Reshaping an antibody interface against YunG

The target is the bacterial protein YunG: MIDVNILEQIFKNCWSIDSSSKWTKENPANGQCGVTSLVLHDLYGGDIVKTWTNDGWHFYLYINGDRIDLTKSQFREPIDYRDNPSSREEAFLDTNMEQYRYLKGSVLTKIVNFFS

The starting binder is an antibody Fv: VH: EVKLHQSGAELVNPGASVKISCKAPGYYYFRLKNEWVKQRPGHGLEWIGEIGEMSGEVNYNEKFKDKATFTADTSSNTAYMQLSSLTSDDSAVYYCAKGKLIYWGQGTTVTVSS VL: DIELTQSPSSMYASLGERVTITCKASQDVDDFINWFQQKPGKSPKTLIYHFGFLKDGVPSRFSGSGSGQDYSLIISSLEFEDMGIYYCLQEHDPPYTFGGGTKLELK

The site is mostly helical. VH covers YunG's N-terminus, the D42 to G46 stretch and a hydrophobic patch around I111 and F115, while VL lies along M97 to N113. Binder residues carry a VH or VL label, and numbering runs sequentially along each chain. All structures and outcomes here come from computation, not from measurement.

The first candidate is VH I102P + Y103D. VH I102 rests on YunG L108 and V112, while VH Y103 touches I111 and V112 and hydrogen-bonds to the I111 backbone. The result is a large predicted loss, with no reliable pose. Proline may distort the loop, and aspartate is a poor match for a hydrophobic surface. The starting design remains the current lead.

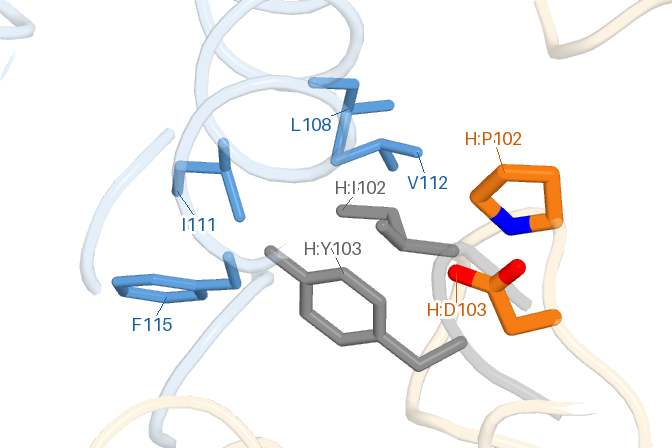
VH I102P + Y103D near YunG L108, I111, V112 and F115, with old side chains gray, new ones orange and target residues blue. Throughout, dashed lines are the polar contacts of just the one model drawn; some don't hold up in repeat predictions, and the text doesn't count them.

Next comes VH F30Y + K33L. VH F30 sits among YunG I6, I10, I111, F114 and F115, and VH K33 hydrogen-bonds to the backbone at D42 and L43. This candidate scores far below the current lead and cannot be placed with confidence. A buried hydroxyl or the missing lysine amine could be responsible.

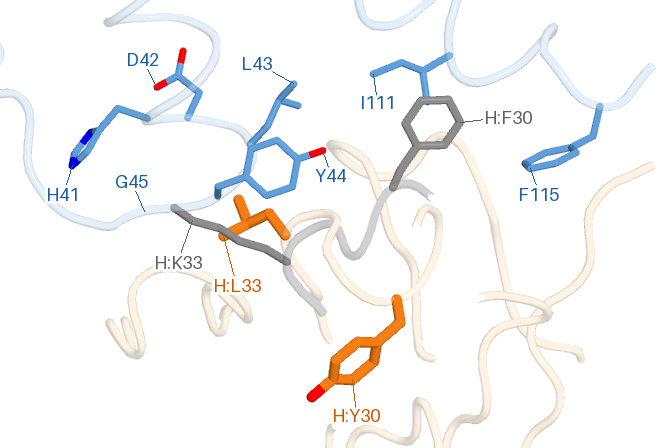
VH F30Y + K33L laid onto the earlier pose, beside YunG H41 to G45, I111 and F115.

VL D31Y + F53W enlarges residues that touch YunG R101 and G105, respectively. It is expected to be a much weaker binder, and its pose is uncertain. The larger rings may crowd the helix, and removing a negative charge beside R101 may add to the cost.

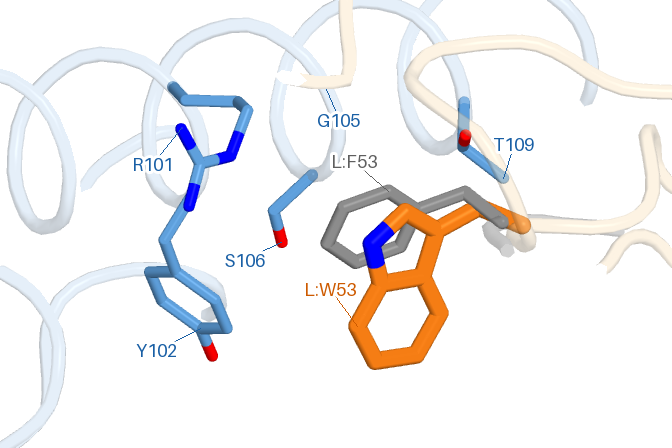
VL F53W laid onto the earlier pose, near YunG R101, G105 and T109.

In VH E57Q + VL F53Y, the old glutamate hydrogen-bonds to the YunG G46 backbone near the like-charged D47, and the old phenylalanine covers G105. The pair scores below the current lead. Both new residues keep those contacts with G46 and G105. Elsewhere, new hydrogen bonds form, but VH I102 leaves YunG L108 and VL F32 leaves R101. The lost packing may matter more, though neither swap can be singled out.

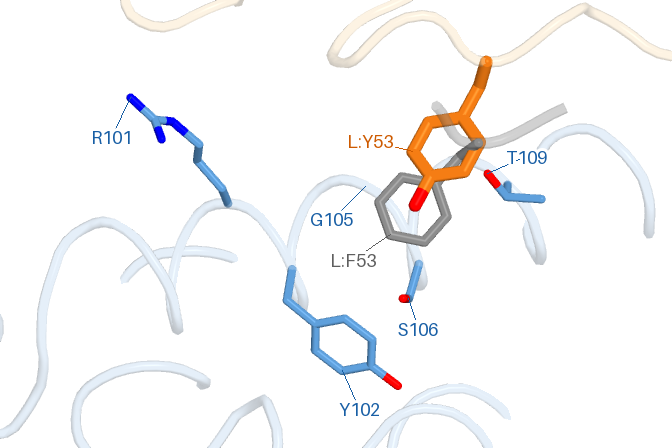
VL F53Y beside YunG G105, S106 and T109.

VH F30M + L32I alters the phenylalanine in the hydrophobic patch and a leucine lying against YunG L43 and Y44. A large predicted loss follows, without a dependable pose. Both replacements are hydrophobic, which suggests that this loop also depends on side-chain shape.

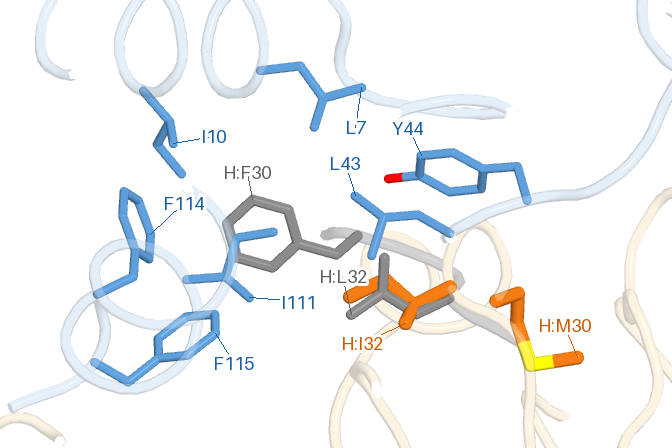
VH F30M + L32I laid onto the earlier pose, among YunG L43, Y44, I111 and F115.

VL F51L + F53I replaces the rings that meet YunG R101 and G105. The candidate scores far below the current lead. VL I53 still reaches G105, but VL L51 has no lasting contact, and distant VH V2 and Y27 come away from YunG F115. The flat rings may help set the angle of the whole Fv.

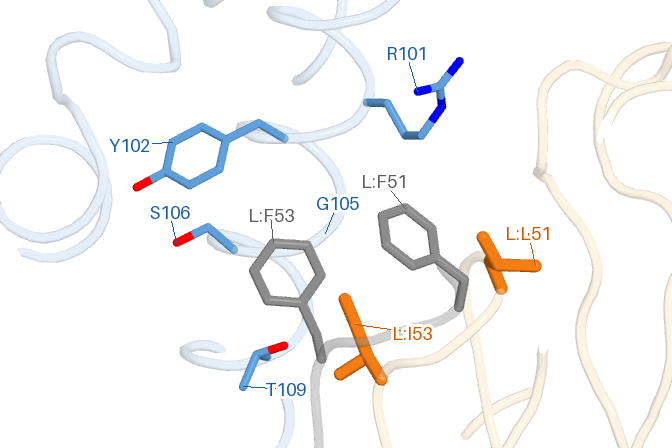
VL F51L + F53I facing YunG R101, G105 and T109.

VH R31Q + VL D30H changes charged residues on both chains. The arginine hydrogen-bonds to the YunG M1 backbone, while the aspartate touches M97 and bonds to R101 through its own backbone. This candidate is expected to be a stronger binder and becomes the current lead. VH Q31 keeps the M1 bond and adds packing on I2 and Y44, and VL H30 retains only M97. Neighboring VH tyrosines gain contact with YunG M1 and D3 as the loop gives up I6. A closer fit to the N-terminus may explain the gain, but the swaps are not tested separately.

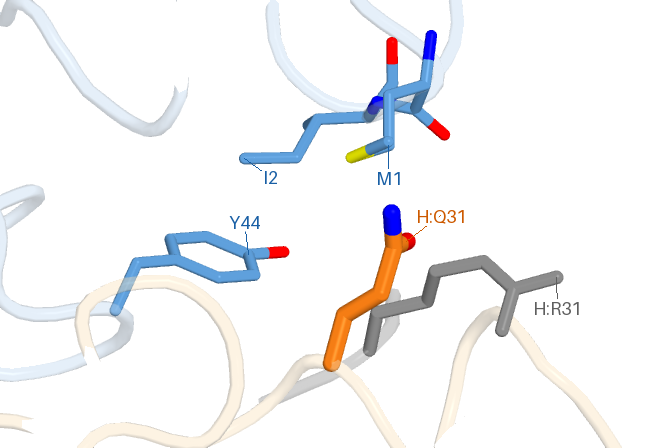
VH R31Q with YunG M1, I2 and Y44.

On that background, VH L32F + VL H30Q changes the contacts with YunG L43 and Y44 on one side and M97 on the other. The predicted loss is large, and no trustworthy pose emerges. Phenylalanine may be too bulky for the leucine's space, although losing the histidine could also count.

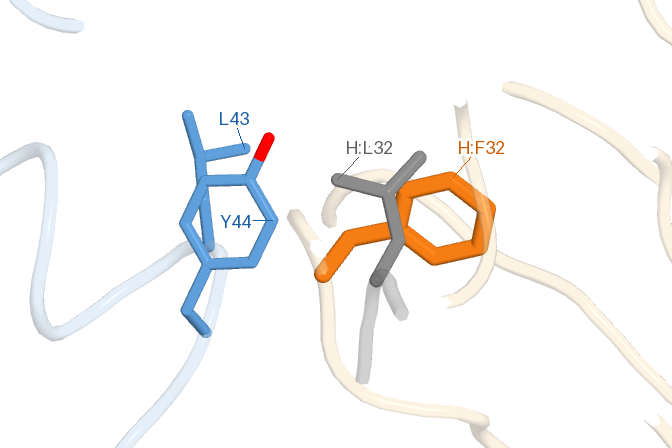
VH L32F laid onto the earlier pose, against YunG L43 and Y44.

VL F32L + E91W replaces a ring spanning YunG M97, Y100 and R101 and a glutamate that forms a salt bridge with K104. It scores far below the current lead, with its placement unresolved. Leucine offers less surface and tryptophan cannot pair with the lysine as an acid does, so both swaps plausibly hurt.

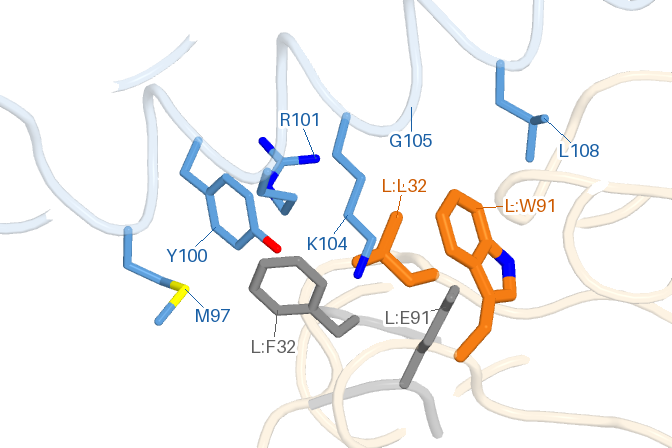
VL F32L + E91W near YunG M97, Y100, R101 and K104.

In VH Y27G + VL L54I, the tyrosine leans on YunG M1 and the leucine only grazes T109. The candidate scores about level with the current lead and is not kept. VH G27 makes no steady contact, but VH Q31 gains packing on M1 and a bond to the I2 backbone, perhaps compensating. VL I54 remains peripheral.

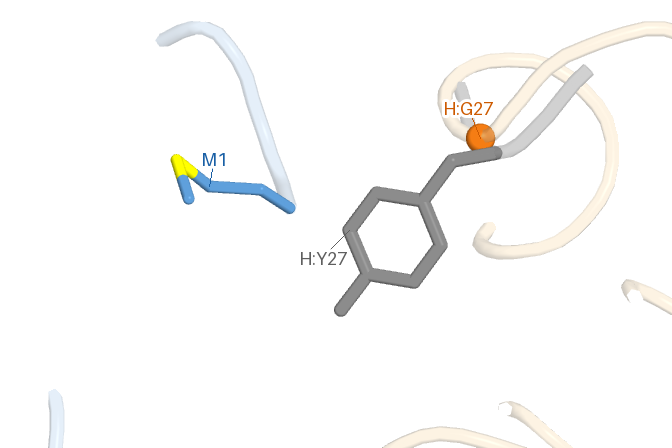
VH Y27G beside YunG M1.

VH E57Q + VL K55M revisits the glutamate, now only brushing YunG H41 and G46, along with a lysine lying on V112. This is a predicted gain, and both swaps enter the current lead. VH Q57 packs against G46 and bonds to its backbone, while VL M55 meets T109. Neutral side chains may suit both the acidic neighborhood of D47 and the largely nonpolar helix face. Because VH E57Q also appears in an earlier loss, its companion swap or background evidently matters.

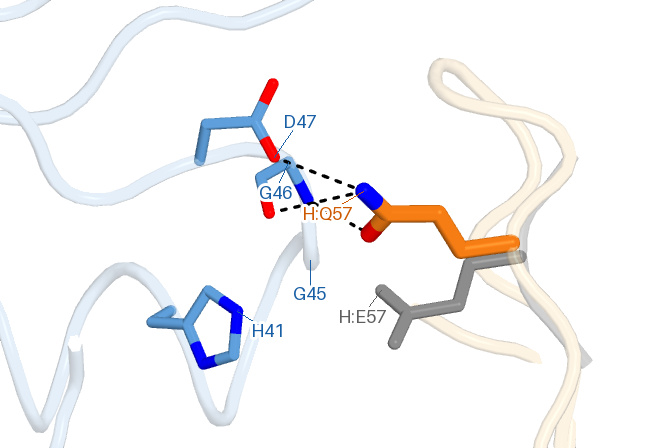
VH E57Q near YunG H41, G45, G46 and D47.

VL F32Q + E91Y replaces the ring on YunG M97, Y100 and R101 and the acid paired with K104. It brings a large predicted loss and no reliable pose, again suggesting that the ring, the salt bridge or both are important.

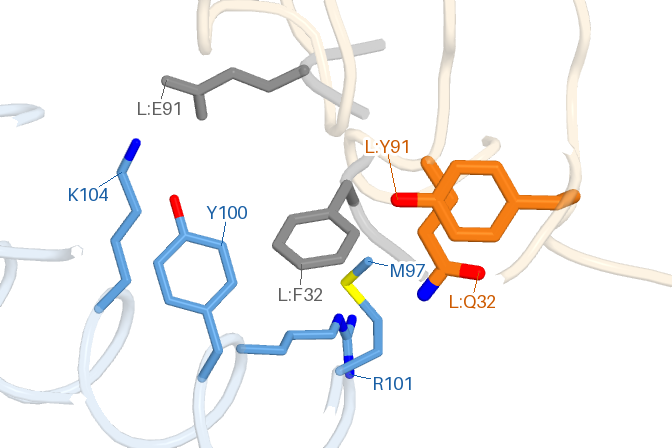
VL F32Q + E91Y near YunG M97, Y100, R101 and K104.

VH S55A + G99L changes residues at the edge of contact, the serine near YunG G46 and I63 and the glycine near L43 and L108. It scores above the current lead and replaces it. VH A55 scarcely reaches I63, whereas VH L99 settles against L108 and I111. VH K3 gains a bond to the F115 backbone, and VH Y28 takes over packing on M1 and I2. Filling hydrophobic space with leucine is an appealing explanation, though alanine may contribute.

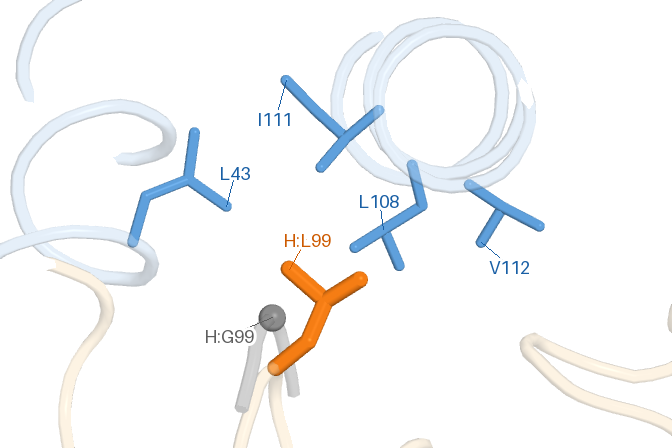
VH G99L among YunG L43, L108, I111 and V112.

VH L32P + VL F32L alters a leucine now touching YunG L43, Y44 and F115 and the ring covering M97, Y100, R101 and K104. The candidate is expected to be a much weaker binder. Of those partners, VH P32 keeps only Y44 and VL L32 only R101. The smaller side chains probably leave both patches underfilled.

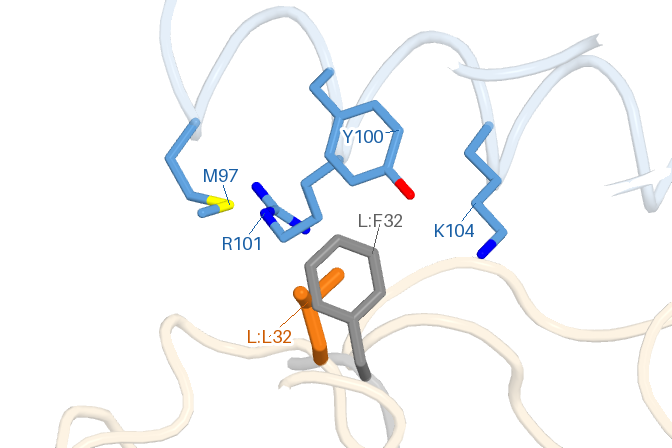
VL F32L facing YunG M97, Y100, R101 and K104.

With VH Y27A + L99Y, the old tyrosine just skims YunG M1, while the leucine sits on L108 and I111. The outcome is a large predicted loss. VH A27 has no stable contact, and VH Y99 touches I111 and V112 but not L108. An earlier candidate tolerates losing VH Y27, so suspicion falls on the bulky ring at position 99.

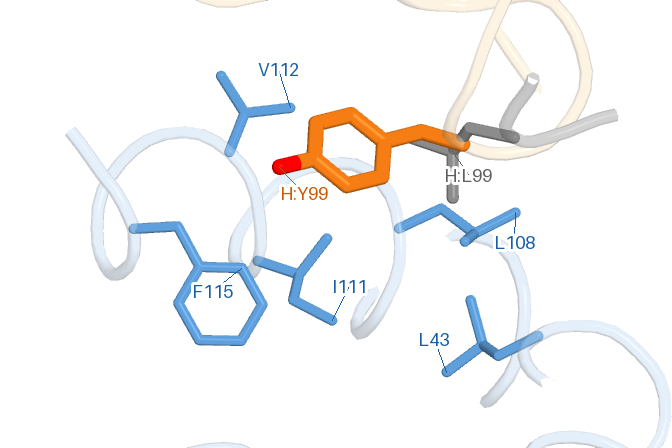
VH L99Y among YunG L43, L108, I111, V112 and F115.

VH G52A + M54I changes a glycine barely within reach of YunG Y44 and a methionine touching M1, Y44 and I63. The prediction is essentially unchanged, so the current lead stays. VH A52 remains marginal, and VH I54 meets I2 and I63, apparently trading one set of hydrophobic contacts for a comparable one.

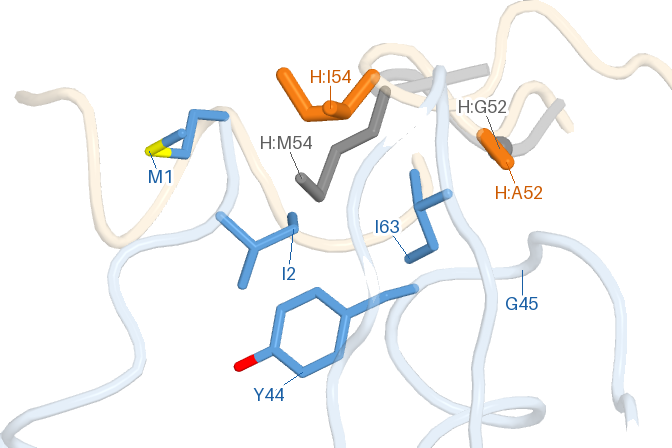
VH G52A + M54I near YunG M1, I2, Y44 and I63.

VH Y103F + VL Y49D replaces one tyrosine on YunG F115 and another spread across L108, T109 and V112. It scores below the current lead. VH F103 keeps F115 and adds V112, but VL D49 only brushes G105 and T109, and VH K100 loses its salt bridge to D42. A short, charged residue in place of a ring on the hydrophobic helix face seems the likelier cause.

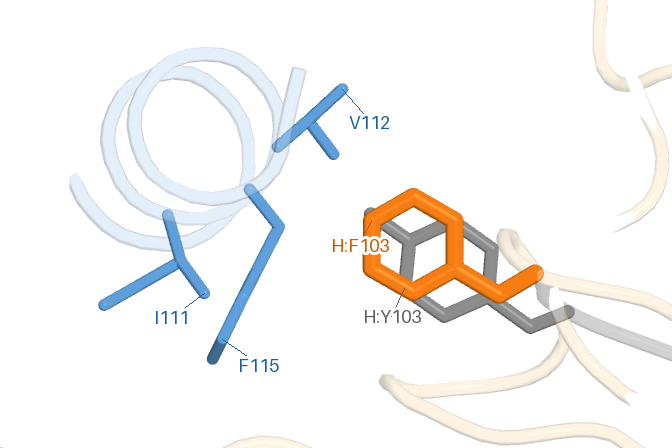
VH Y103F beside YunG I111, V112 and F115.

The best design overall carries VH R31Q + S55A + E57Q + G99L and VL D30H + K55M. Its interface is confidently modelled, and it is expected to be a much stronger binder than the start. Its sequence is: VH: EVKLHQSGAELVNPGASVKISCKAPGYYYFQLKNEWVKQRPGHGLEWIGEIGEMAGQVNYNEKFKDKATFTADTSSNTAYMQLSSLTSDDSAVYYCAKLKLIYWGQGTTVTVSS VL: DIELTQSPSSMYASLGERVTITCKASQDVHDFINWFQQKPGKSPKTLIYHFGFLMDGVPSRFSGSGSGQDYSLIISSLEFEDMGIYYCLQEHDPPYTFGGGTKLELK

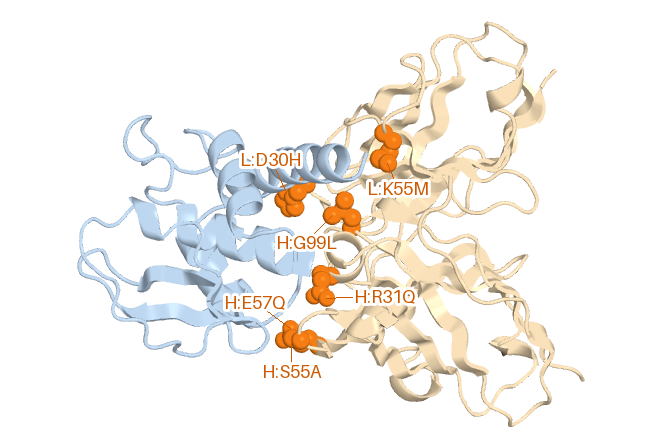
The final complex, with YunG pale blue, the binder pale orange and side chains that differ from the start as orange spheres.

Taken together, the predictions favor well-fitted hydrophobic cover for YunG L108 to F115, with leucine rather than tyrosine at VH 99 and rings at VL 49 and VH 103. Around YunG D42 to G46 they favor VH L32 and K33, a positive VH K100 and, in this background, a neutral VH Q57. VH Y28 and Q31 meet the N-terminus. Along YunG M97 to G105, the favored design keeps phenylalanine at VL 32 and 53, with VL D31 and E91 opposite R101 and K104. Since every swap is tested with a partner, the cautions are inferences: avoid aspartate against the hydrophobic face, proline in the contacting loops, and reshaping side chains that already fit closely.